User: What surface of dihydrofolate reductase does this 70-residue minibinder cover?

Target: MSRVKLNLIAAACENMGIGVNGALPWRLKKEMAYFTTMTTKVKDPSKLNAVIMGRRTWDCIPDKYRPLSDRVNIVLTHNVDAVKEKVPEGVVVVPGLDEAVQYIEGREDIESTWVIGGSSIYQAAMTHPNCGKIYLTEIQKSFNCDTFFPNIDKQQFHLVNEEEIPEERQSEGEISYFFRVYKRL

Starting binder: QKKMKYDNKFLKGTMSIFKKLAELIKEGKADEEDKEFFRDLAEFLYEEFDENMTDEQKKFINEALEYANQ

Here is the predicted structure of the unmutated complex.
């Protein structure tokens, strides 16, 4: 029926923290390259991927880096008209995840769909019928965070391997992390 | 073996970030963290994709690095 799969992508530290005061408590250069590659790569060069985010996540991306290049940016907000006036042309603003899915279904030039935060949007996507895979970079260190990725029910989601994703431990300075992929049973 | 999992699409996406950083540097919008990331990403490109990059891509990276060091 629906061809849209909502892939979740995030980096989280040991307490499932994903941010503090609207920023990351880490700067992991290879992880940022991974995020951009995964959310941008397409098999069909005539298509783009979509990224779905809440308004708070949109606001936390510095102006110089938004909208995220080479992707259809979709911002979720209850206050569509007000936010639409403030975002650059080409940014899609809809009230919720179902409306984002409907928008994507109406286009033939969107190849894959990536939910990039925040916490409430991850939670909505994780329980959504269209939930795809969870791409979680698991950082092996604790940081003080005020924003968290929802706990992944390991009885519902299991770890999988994908050929194009390195399985081995990554290191940047003193920080180790893994690129992990989870799929619903 | 694991390097062969980084196909041309992964290279294309990584080059996209690098090009954005180069643009910010030319526009005077890059801070020192942006410039550090820019240089680290150039190293990552050579470490992971040296055999997959064209001469044109390598020339672009080298010219962008030279500009950033002015």
């Amino acid at each position: 029926m629906s061809r849209v799969k909502l892939n979740l992508i995030a980096a989280a530290c040991e307490n499932m923290g994903i941010g503090v005061n609207g920023a990351l408590p880490w700067r992991l250069k290879k992880e940022m390259a991974y995020f951009t590659t995964m959310t941008t790569k397409v098999k069909d060069p005539s298509k783009l991927n979509a990224v779905i985010m809440g308004r708070r996540t949109w606001d936390c991306i510095p102006d110089k880096y938004r909208p995220l290049s080479d992707r259809v940016n979709i911002v979720l907000t209850h206050n569509v008209d007000a936010v639409k006036e403030k975002v650059p042309e080409g940014v899609v603003v809809v009230p919720g995840l179902d409306e984002a899915v409907q928008y994507i279904e109406g286009r033939e030039d969107i190849e894959s769909t990536w939910v990039i935060g925040g916490s409430s949007i991850y939670q909505a996507a994780m329980t959504h019928p269209n939930c795809g895979k969870i791409y979680l970079t698991e950082i092996q260190k604790s940081f003080n965070c005020d924003t968290f990725f929802p706990n992944i029910d390991k009885q519902q989601f299991h770890l999988v391997n994908e050929e194009e994703i390195p399985e081995e431990r990554q290191s940047e300075g003193e920080i180790s992390y893994f690129f992990r992929v989870y799929k619903r049973l | 073996q694991k390097k062969m999992k980084y196909d041309n699409k992964f290279l294309k996406g990584t080059m996209s970030i690098f090009k954005k950083l180069a643009e910010l540097i030319k526009e005077g919008k890059a801070d020192e963290e942006d410039k550090e990331f820019f240089r680290d990403l150039a190293e990552f490109l050579y470490e992971e994709f040296d055999e997959n990059m064209t001469d044109e891509q390598k020339k672009f990276i080298n010219e962008a690095l030279e500009y950033a060091n002015q």

Model: It covers the target helix running from Lys29 through Met32 to Thr37, the preceding Arg27, a patch at Lys64 and Tyr65, and a loop bearing Glu164 and Pro166. Two binder helices lay hydrophobic side chains across this surface, while acidic residues pair with the target's Arg27 and Lys64. All structures and binding outcomes here are computational estimates, not measurements.

User: What does F37Y do in the binder's second helix?

Model: Predicted binding is essentially unchanged, so the starting design remains the current lead. Phe37 rests against the target's Arg27, Lys29 and Met32, whereas tyrosine keeps only Lys29. The contacts don't explain why that loss is tolerated.

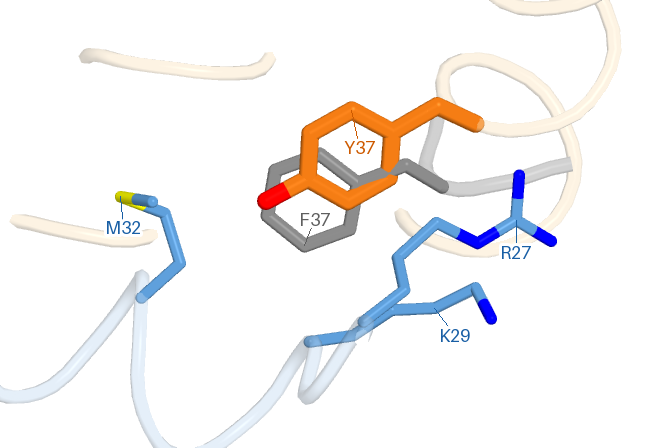
F37Y, with the old side chain in gray, the new one in orange, and target Arg27, Lys29 and Met32 in blue. Here and below, any dashes link polar atoms that lie close in one sampled model; a bond that most other predictions lack is treated as absent in the text.

User: And I17P, in the first helix?

Model: This candidate is disfavored by the calculation. Ile17 lies against the target's Met32 and Thr36, but with proline the binder cannot be placed reliably. Proline lacks a backbone amide hydrogen and probably disturbs the helix.

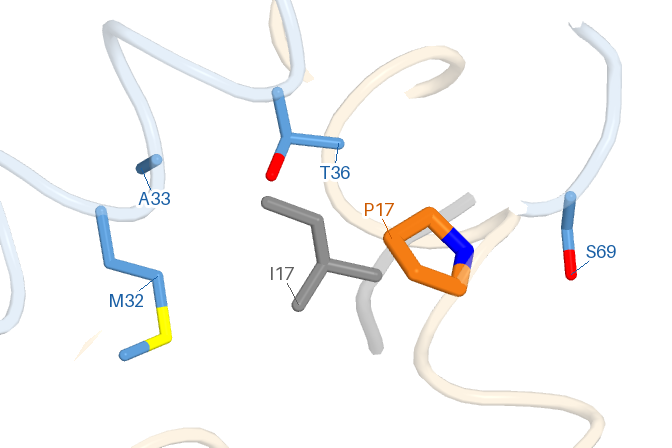
I17P beside target Met32, Ala33, Thr36 and Ser69.

User: How does E36Y fare in the second helix?

Model: It makes little predicted difference and is not kept. Neither glutamate nor tyrosine touches the target consistently here, which may explain the indifference, although binder Phe10 gains contact with target Pro166.

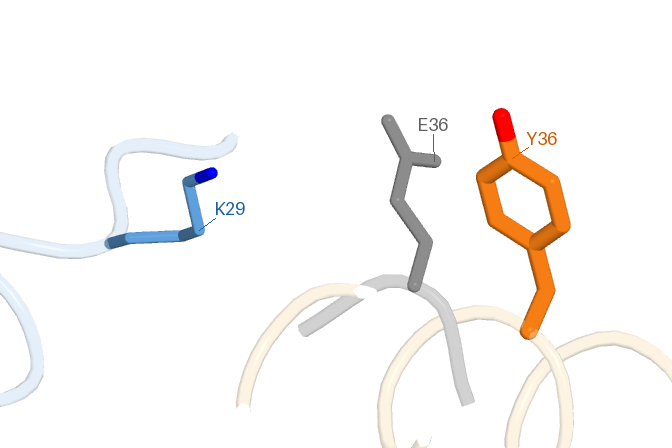
E36Y near target Lys29.

User: What about I17L?

Model: It is predicted to bind much more tightly and becomes the current lead. Leucine keeps the contact with target Met32 and gives up Thr36. Elsewhere, binder Phe10 and Thr14 reach target Ala33, and binder Glu36 forms a salt bridge with target Arg27. Moving the side chain's branch away from the backbone may let the helix settle better.

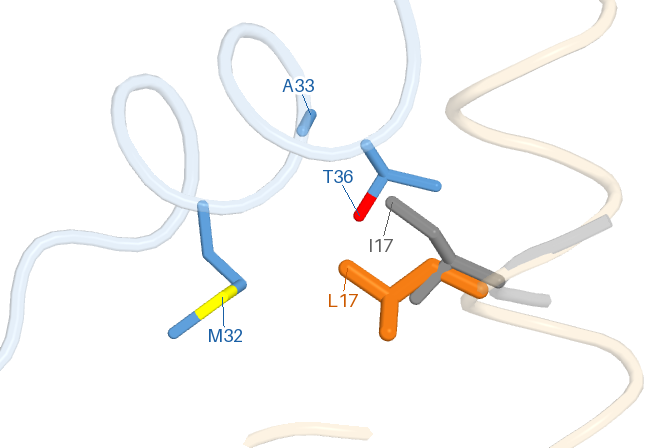
I17L with target Met32, Ala33 and Thr36.

User: With Leu17 in place, what comes of F10M in the first helix?

Model: The substitution is predicted to diminish binding. Methionine meets the same target residues as phenylalanine, Ala33, Tyr34 and Thr37, but a flexible chain may cover them less snugly than a flat ring.

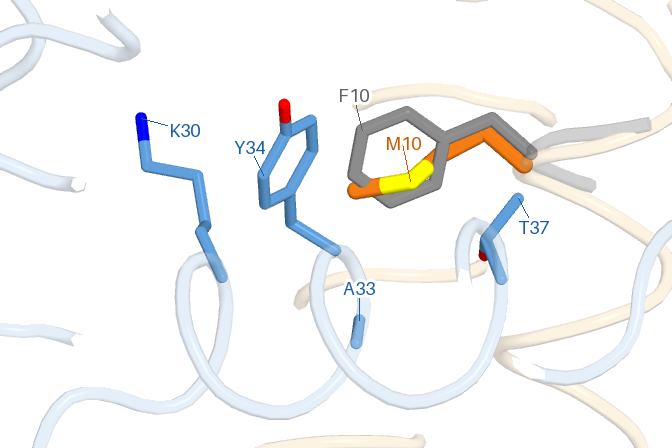
F10M among target Lys30, Ala33, Tyr34 and Thr37.

User: How does L17A compare with the current lead?

Model: The calculation strongly disfavors it. Leucine sits against target Met32, while the alanine candidate has no dependable bound arrangement. A methyl group is probably too short to anchor the helix there.

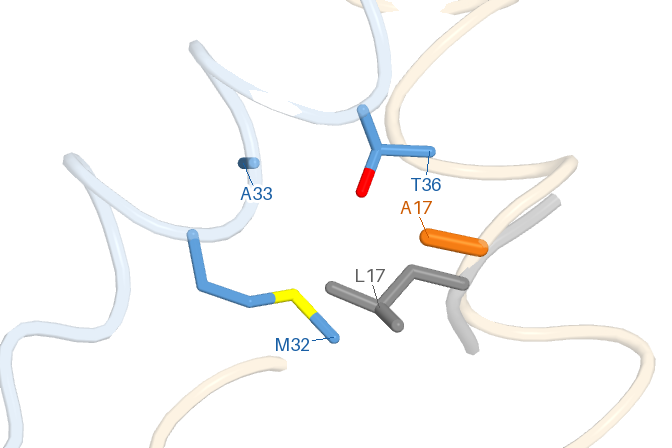
L17A facing target Met32, Ala33 and Thr36.

User: What happens with D7R, in the loop before the first helix?

Model: This candidate is predicted to bind far more weakly. Asp7 lies near the similarly charged target Glu164, yet arginine finds no lasting partner. Hydrogen bonds from binder Tyr6 to target Gln170 and from the binder's Lys29 backbone to target Lys64 disappear, as does binder Glu36's salt bridge. These losses suggest a wider shift that outweighs any relief of repulsion.

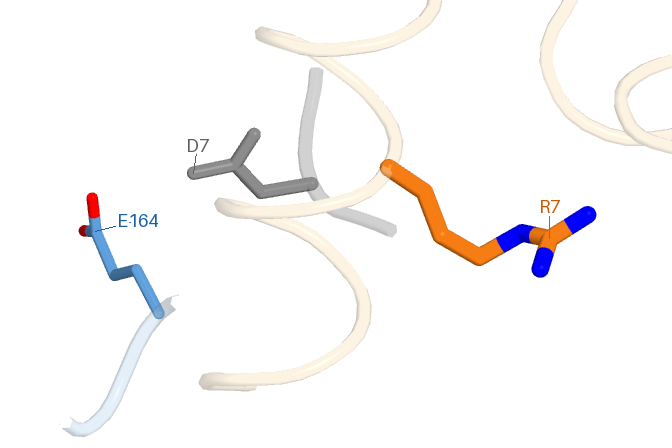
D7R near target Glu164.

User: And D34W, in the second helix?

Model: Weaker binding is predicted. Asp34 makes a salt bridge to target Lys64 and a hydrogen bond to Tyr65, which tryptophan trades for packing against Arg27, Met32 and Tyr65. In the binder, Glu33 gains a salt bridge, but Asp31 and Glu36 lose theirs. Added bulk seems a poor replacement for this polar network.

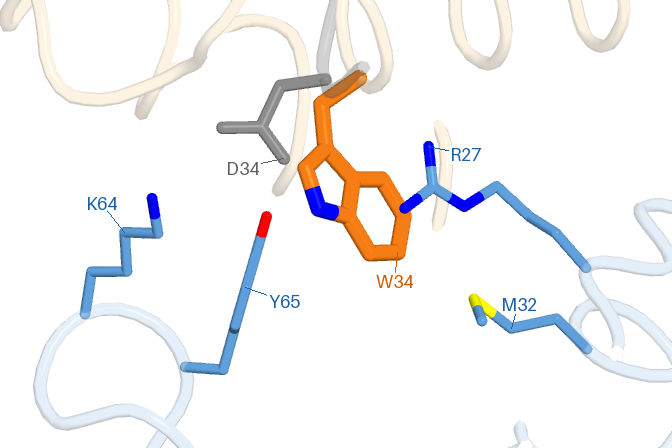
D34W amid target Arg27, Met32, Lys64 and Tyr65.

User: What is the result for F10I?

Model: It is predicted to diminish binding sharply. Isoleucine retains target Tyr34 but misses Ala33 and Thr37, and binder Thr14 also leaves Ala33. Together with the methionine result, this suggests that the ring's reach and shape matter beyond hydrophobicity alone.

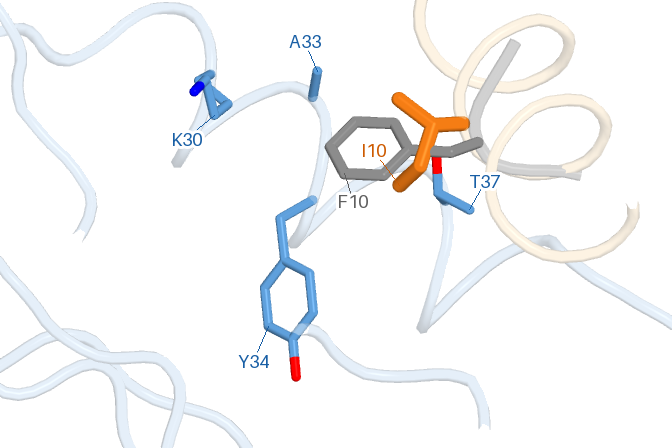
F10I with target Lys30, Ala33, Tyr34 and Thr37.

User: What about L24V, late in the first helix?

Model: It is predicted to boost binding greatly, making I17L/L24V the current lead. Valine contacts target Lys64 and Tyr65, just as leucine does. Binder Leu17 now also reaches target Ala33 and Thr36, and binder Lys29 leans on target Lys64, though binder Asp31 loses its salt bridge. The shorter side chain may allow the helix to seat more closely.

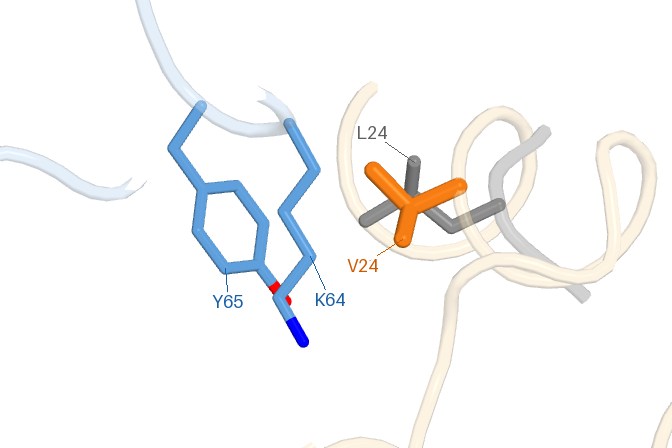
L24V beside target Lys64 and Tyr65.

User: On that background, how does F44M fare in the second helix?

Model: It is heavily disfavored by the calculation. Both side chains touch target Lys29 and Lys30, but binder Leu17 loses target Ala33 and Thr36, even as binder Lys9 gains a salt bridge to target Glu164. A broad ring against the lysines' hydrocarbon stems may help hold the binder's orientation.

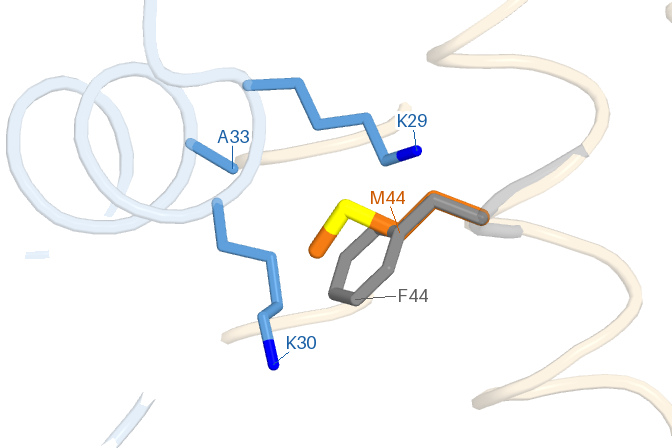
F44M near target Lys29, Lys30 and Ala33.

User: And T14F, in the first helix?

Model: The prediction is much weaker binding. Phenylalanine keeps threonine's contact with target Ala33, but binder Phe10 loses that residue and meets target Glu164. The new ring probably crowds its neighbor one helical turn away.

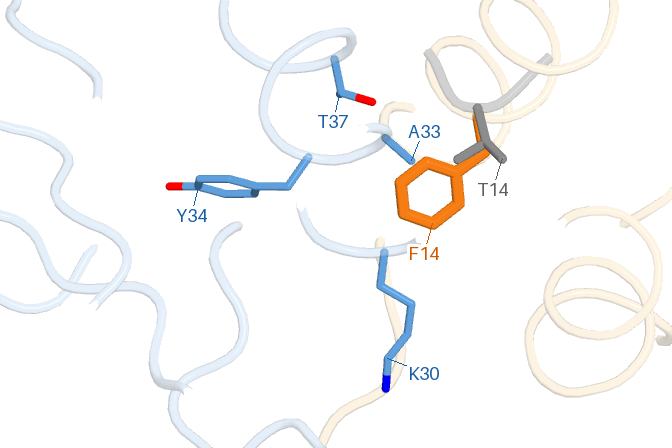
T14F alongside target Lys30, Ala33, Tyr34 and Thr37.

User: What does F44L do?

Model: Predicted binding falls steeply. Leucine still meets target Lys29 and Lys30, and binder Asp31 and Glu43 gain salt bridges, but binder Leu17 again slips off target Ala33. As with methionine, an aliphatic side chain seems unable to stand in for the ring.

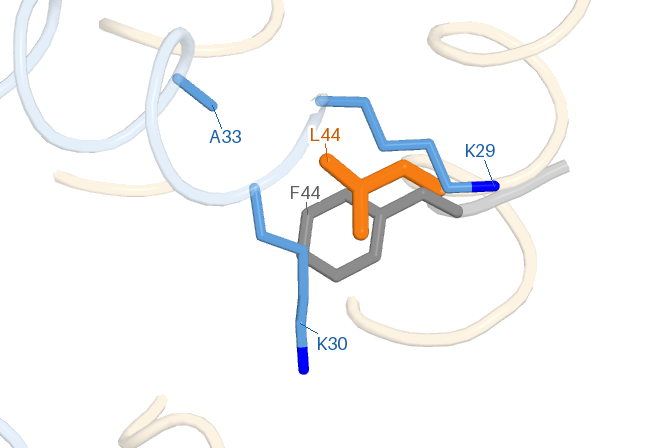
F44L with target Lys29, Lys30 and Ala33.

User: How does V24A turn out?

Model: The calculation disfavors it by a wide margin. Valine nestles against target Lys64 and Tyr65, whereas alanine only grazes Lys64. Binder Lys20 gains a hydrogen bond to target Ser69, but binder Leu17 loses target Thr36. Position 24 appears to suit an intermediate size, between alanine and leucine.

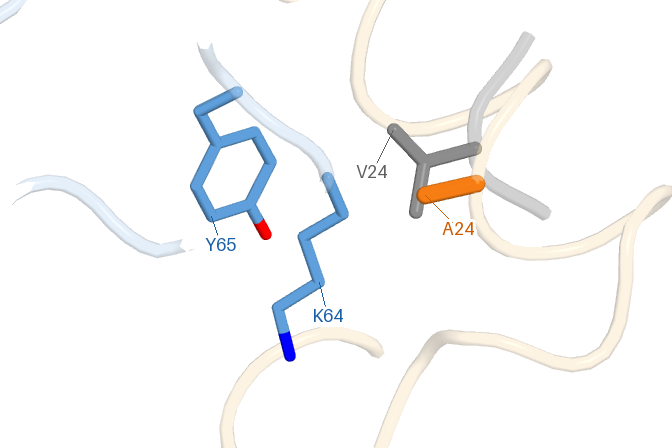
V24A beside target Lys64 and Tyr65.

User: What about K9T, early in the first helix?

Model: The calculation shows no clear preference, so the current lead keeps Lys9. Threonine preserves the contact with target Lys41, suggesting that it requires neither a long side chain nor a positive charge.

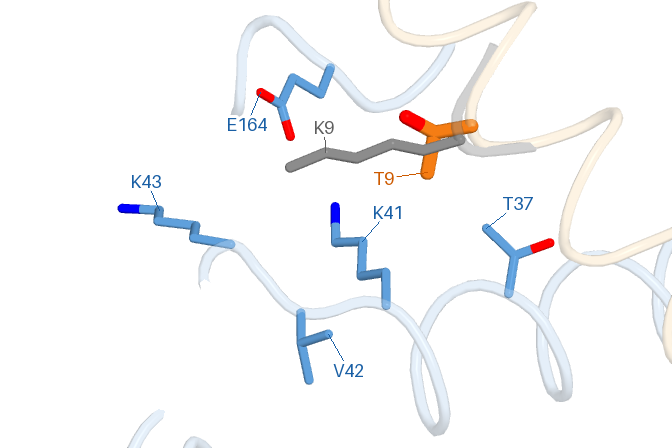
K9T near target Thr37, Lys41, Val42, Lys43 and Glu164.

User: What follows from L41E, in the second helix?

Model: This candidate is predicted to bind much more weakly. Leu41 only brushes target Lys29, yet glutamate leaves the binder's placement uncertain. The leucine may support packing between the binder's own helices, where burying a charge would be costly.

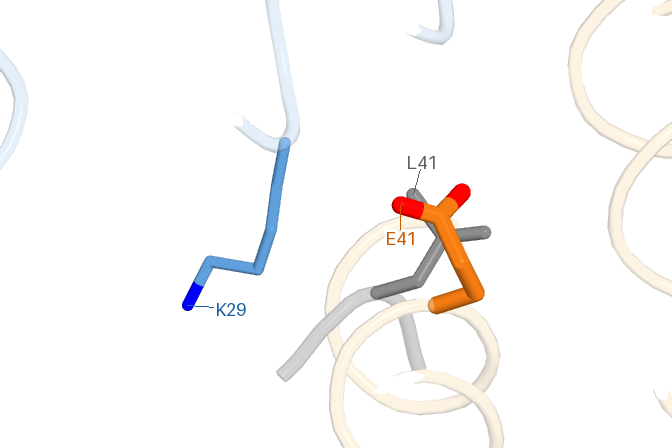
L41E with target Lys29.

User: And F37H?

Model: It is strongly disfavored by the calculation. Phenylalanine spans target Arg27, Lys29 and Met32, while histidine just skims Arg27, and binder Phe44 also loses target Lys29. Since tyrosine is tolerated in the starting design, histidine's smaller, more polar ring may be the problem.

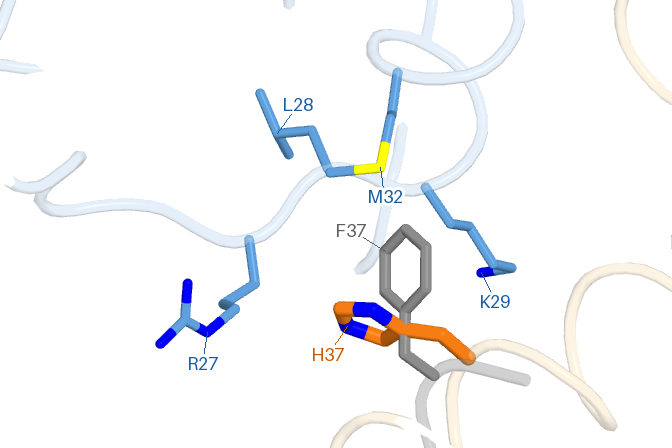
F37H among target Arg27, Leu28, Lys29 and Met32.

User: How does G13N fare in the first helix?

Model: It is predicted to diminish binding greatly. Glycine makes only glancing contact with target Thr36, Thr37 and Thr40, and asparagine presses against them. However, binder Leu17 loses target Ala33 and Thr36, and binder Lys29 no longer packs against target Lys64. The added side chain probably props the helix away from the surface.

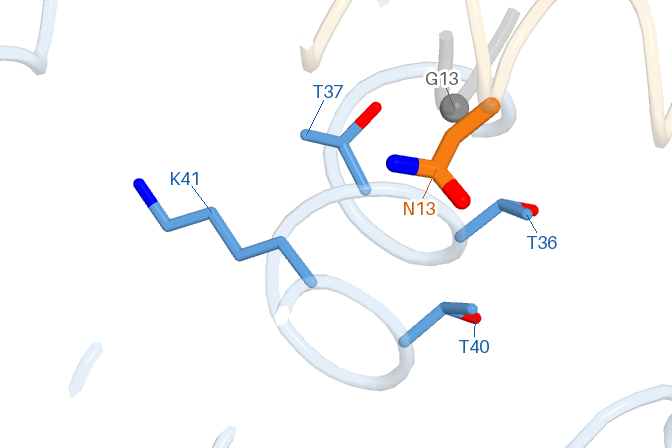
G13N facing target Thr36, Thr37, Thr40 and Lys41.

User: Which design comes out best overall?

Model: The I17L/L24V candidate, which has a confidently modelled interface and is predicted to bind far more tightly than the starting design.

Final binder: QKKMKYDNKFLKGTMSLFKKLAEVIKEGKADEEDKEFFRDLAEFLYEEFDENMTDEQKKFINEALEYANQ

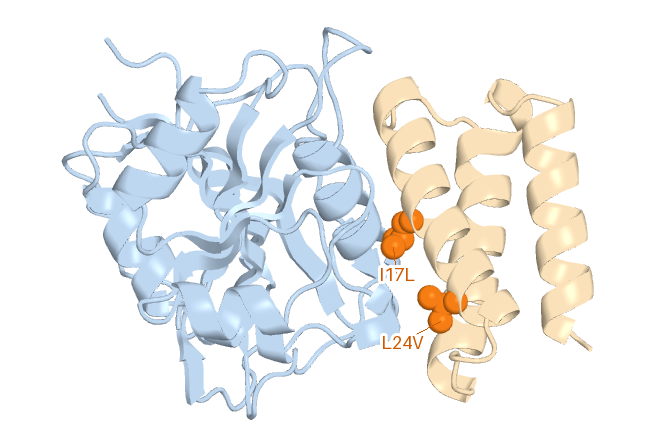
The whole final complex, with the target in pale blue, the binder in pale orange and the I17L/L24V side chains as orange spheres.

User: What does this target want from a binder?

Model: The predictions favor closely sized hydrophobic side chains along the first helix: Phe10 against target Ala33 and Tyr34, Leu17 against target Met32, Ala33 and Thr36, and Val24 against target Lys64 and Tyr65. Between them, the binder's small Gly13 and Thr14 appear to permit a close approach.

On the second helix, they favor six-membered aromatic rings at 37, over target Arg27, Lys29 and Met32, and at 44, over target Lys29 and Lys30. Binder Asp34 supplies the polar complement, with salt bridges to target Arg27 and Lys64 and a hydrogen bond to Tyr65.

They disfavor proline at 17, alanine at 17 or 24, added bulk at 13, 14 or 34, aliphatic replacements at 10 or 44, histidine at 37, arginine at 7 and glutamate at 41. Overall, the predictions appear to favor side chains that let the whole binder sit well, even when another residue would touch more of the target locally.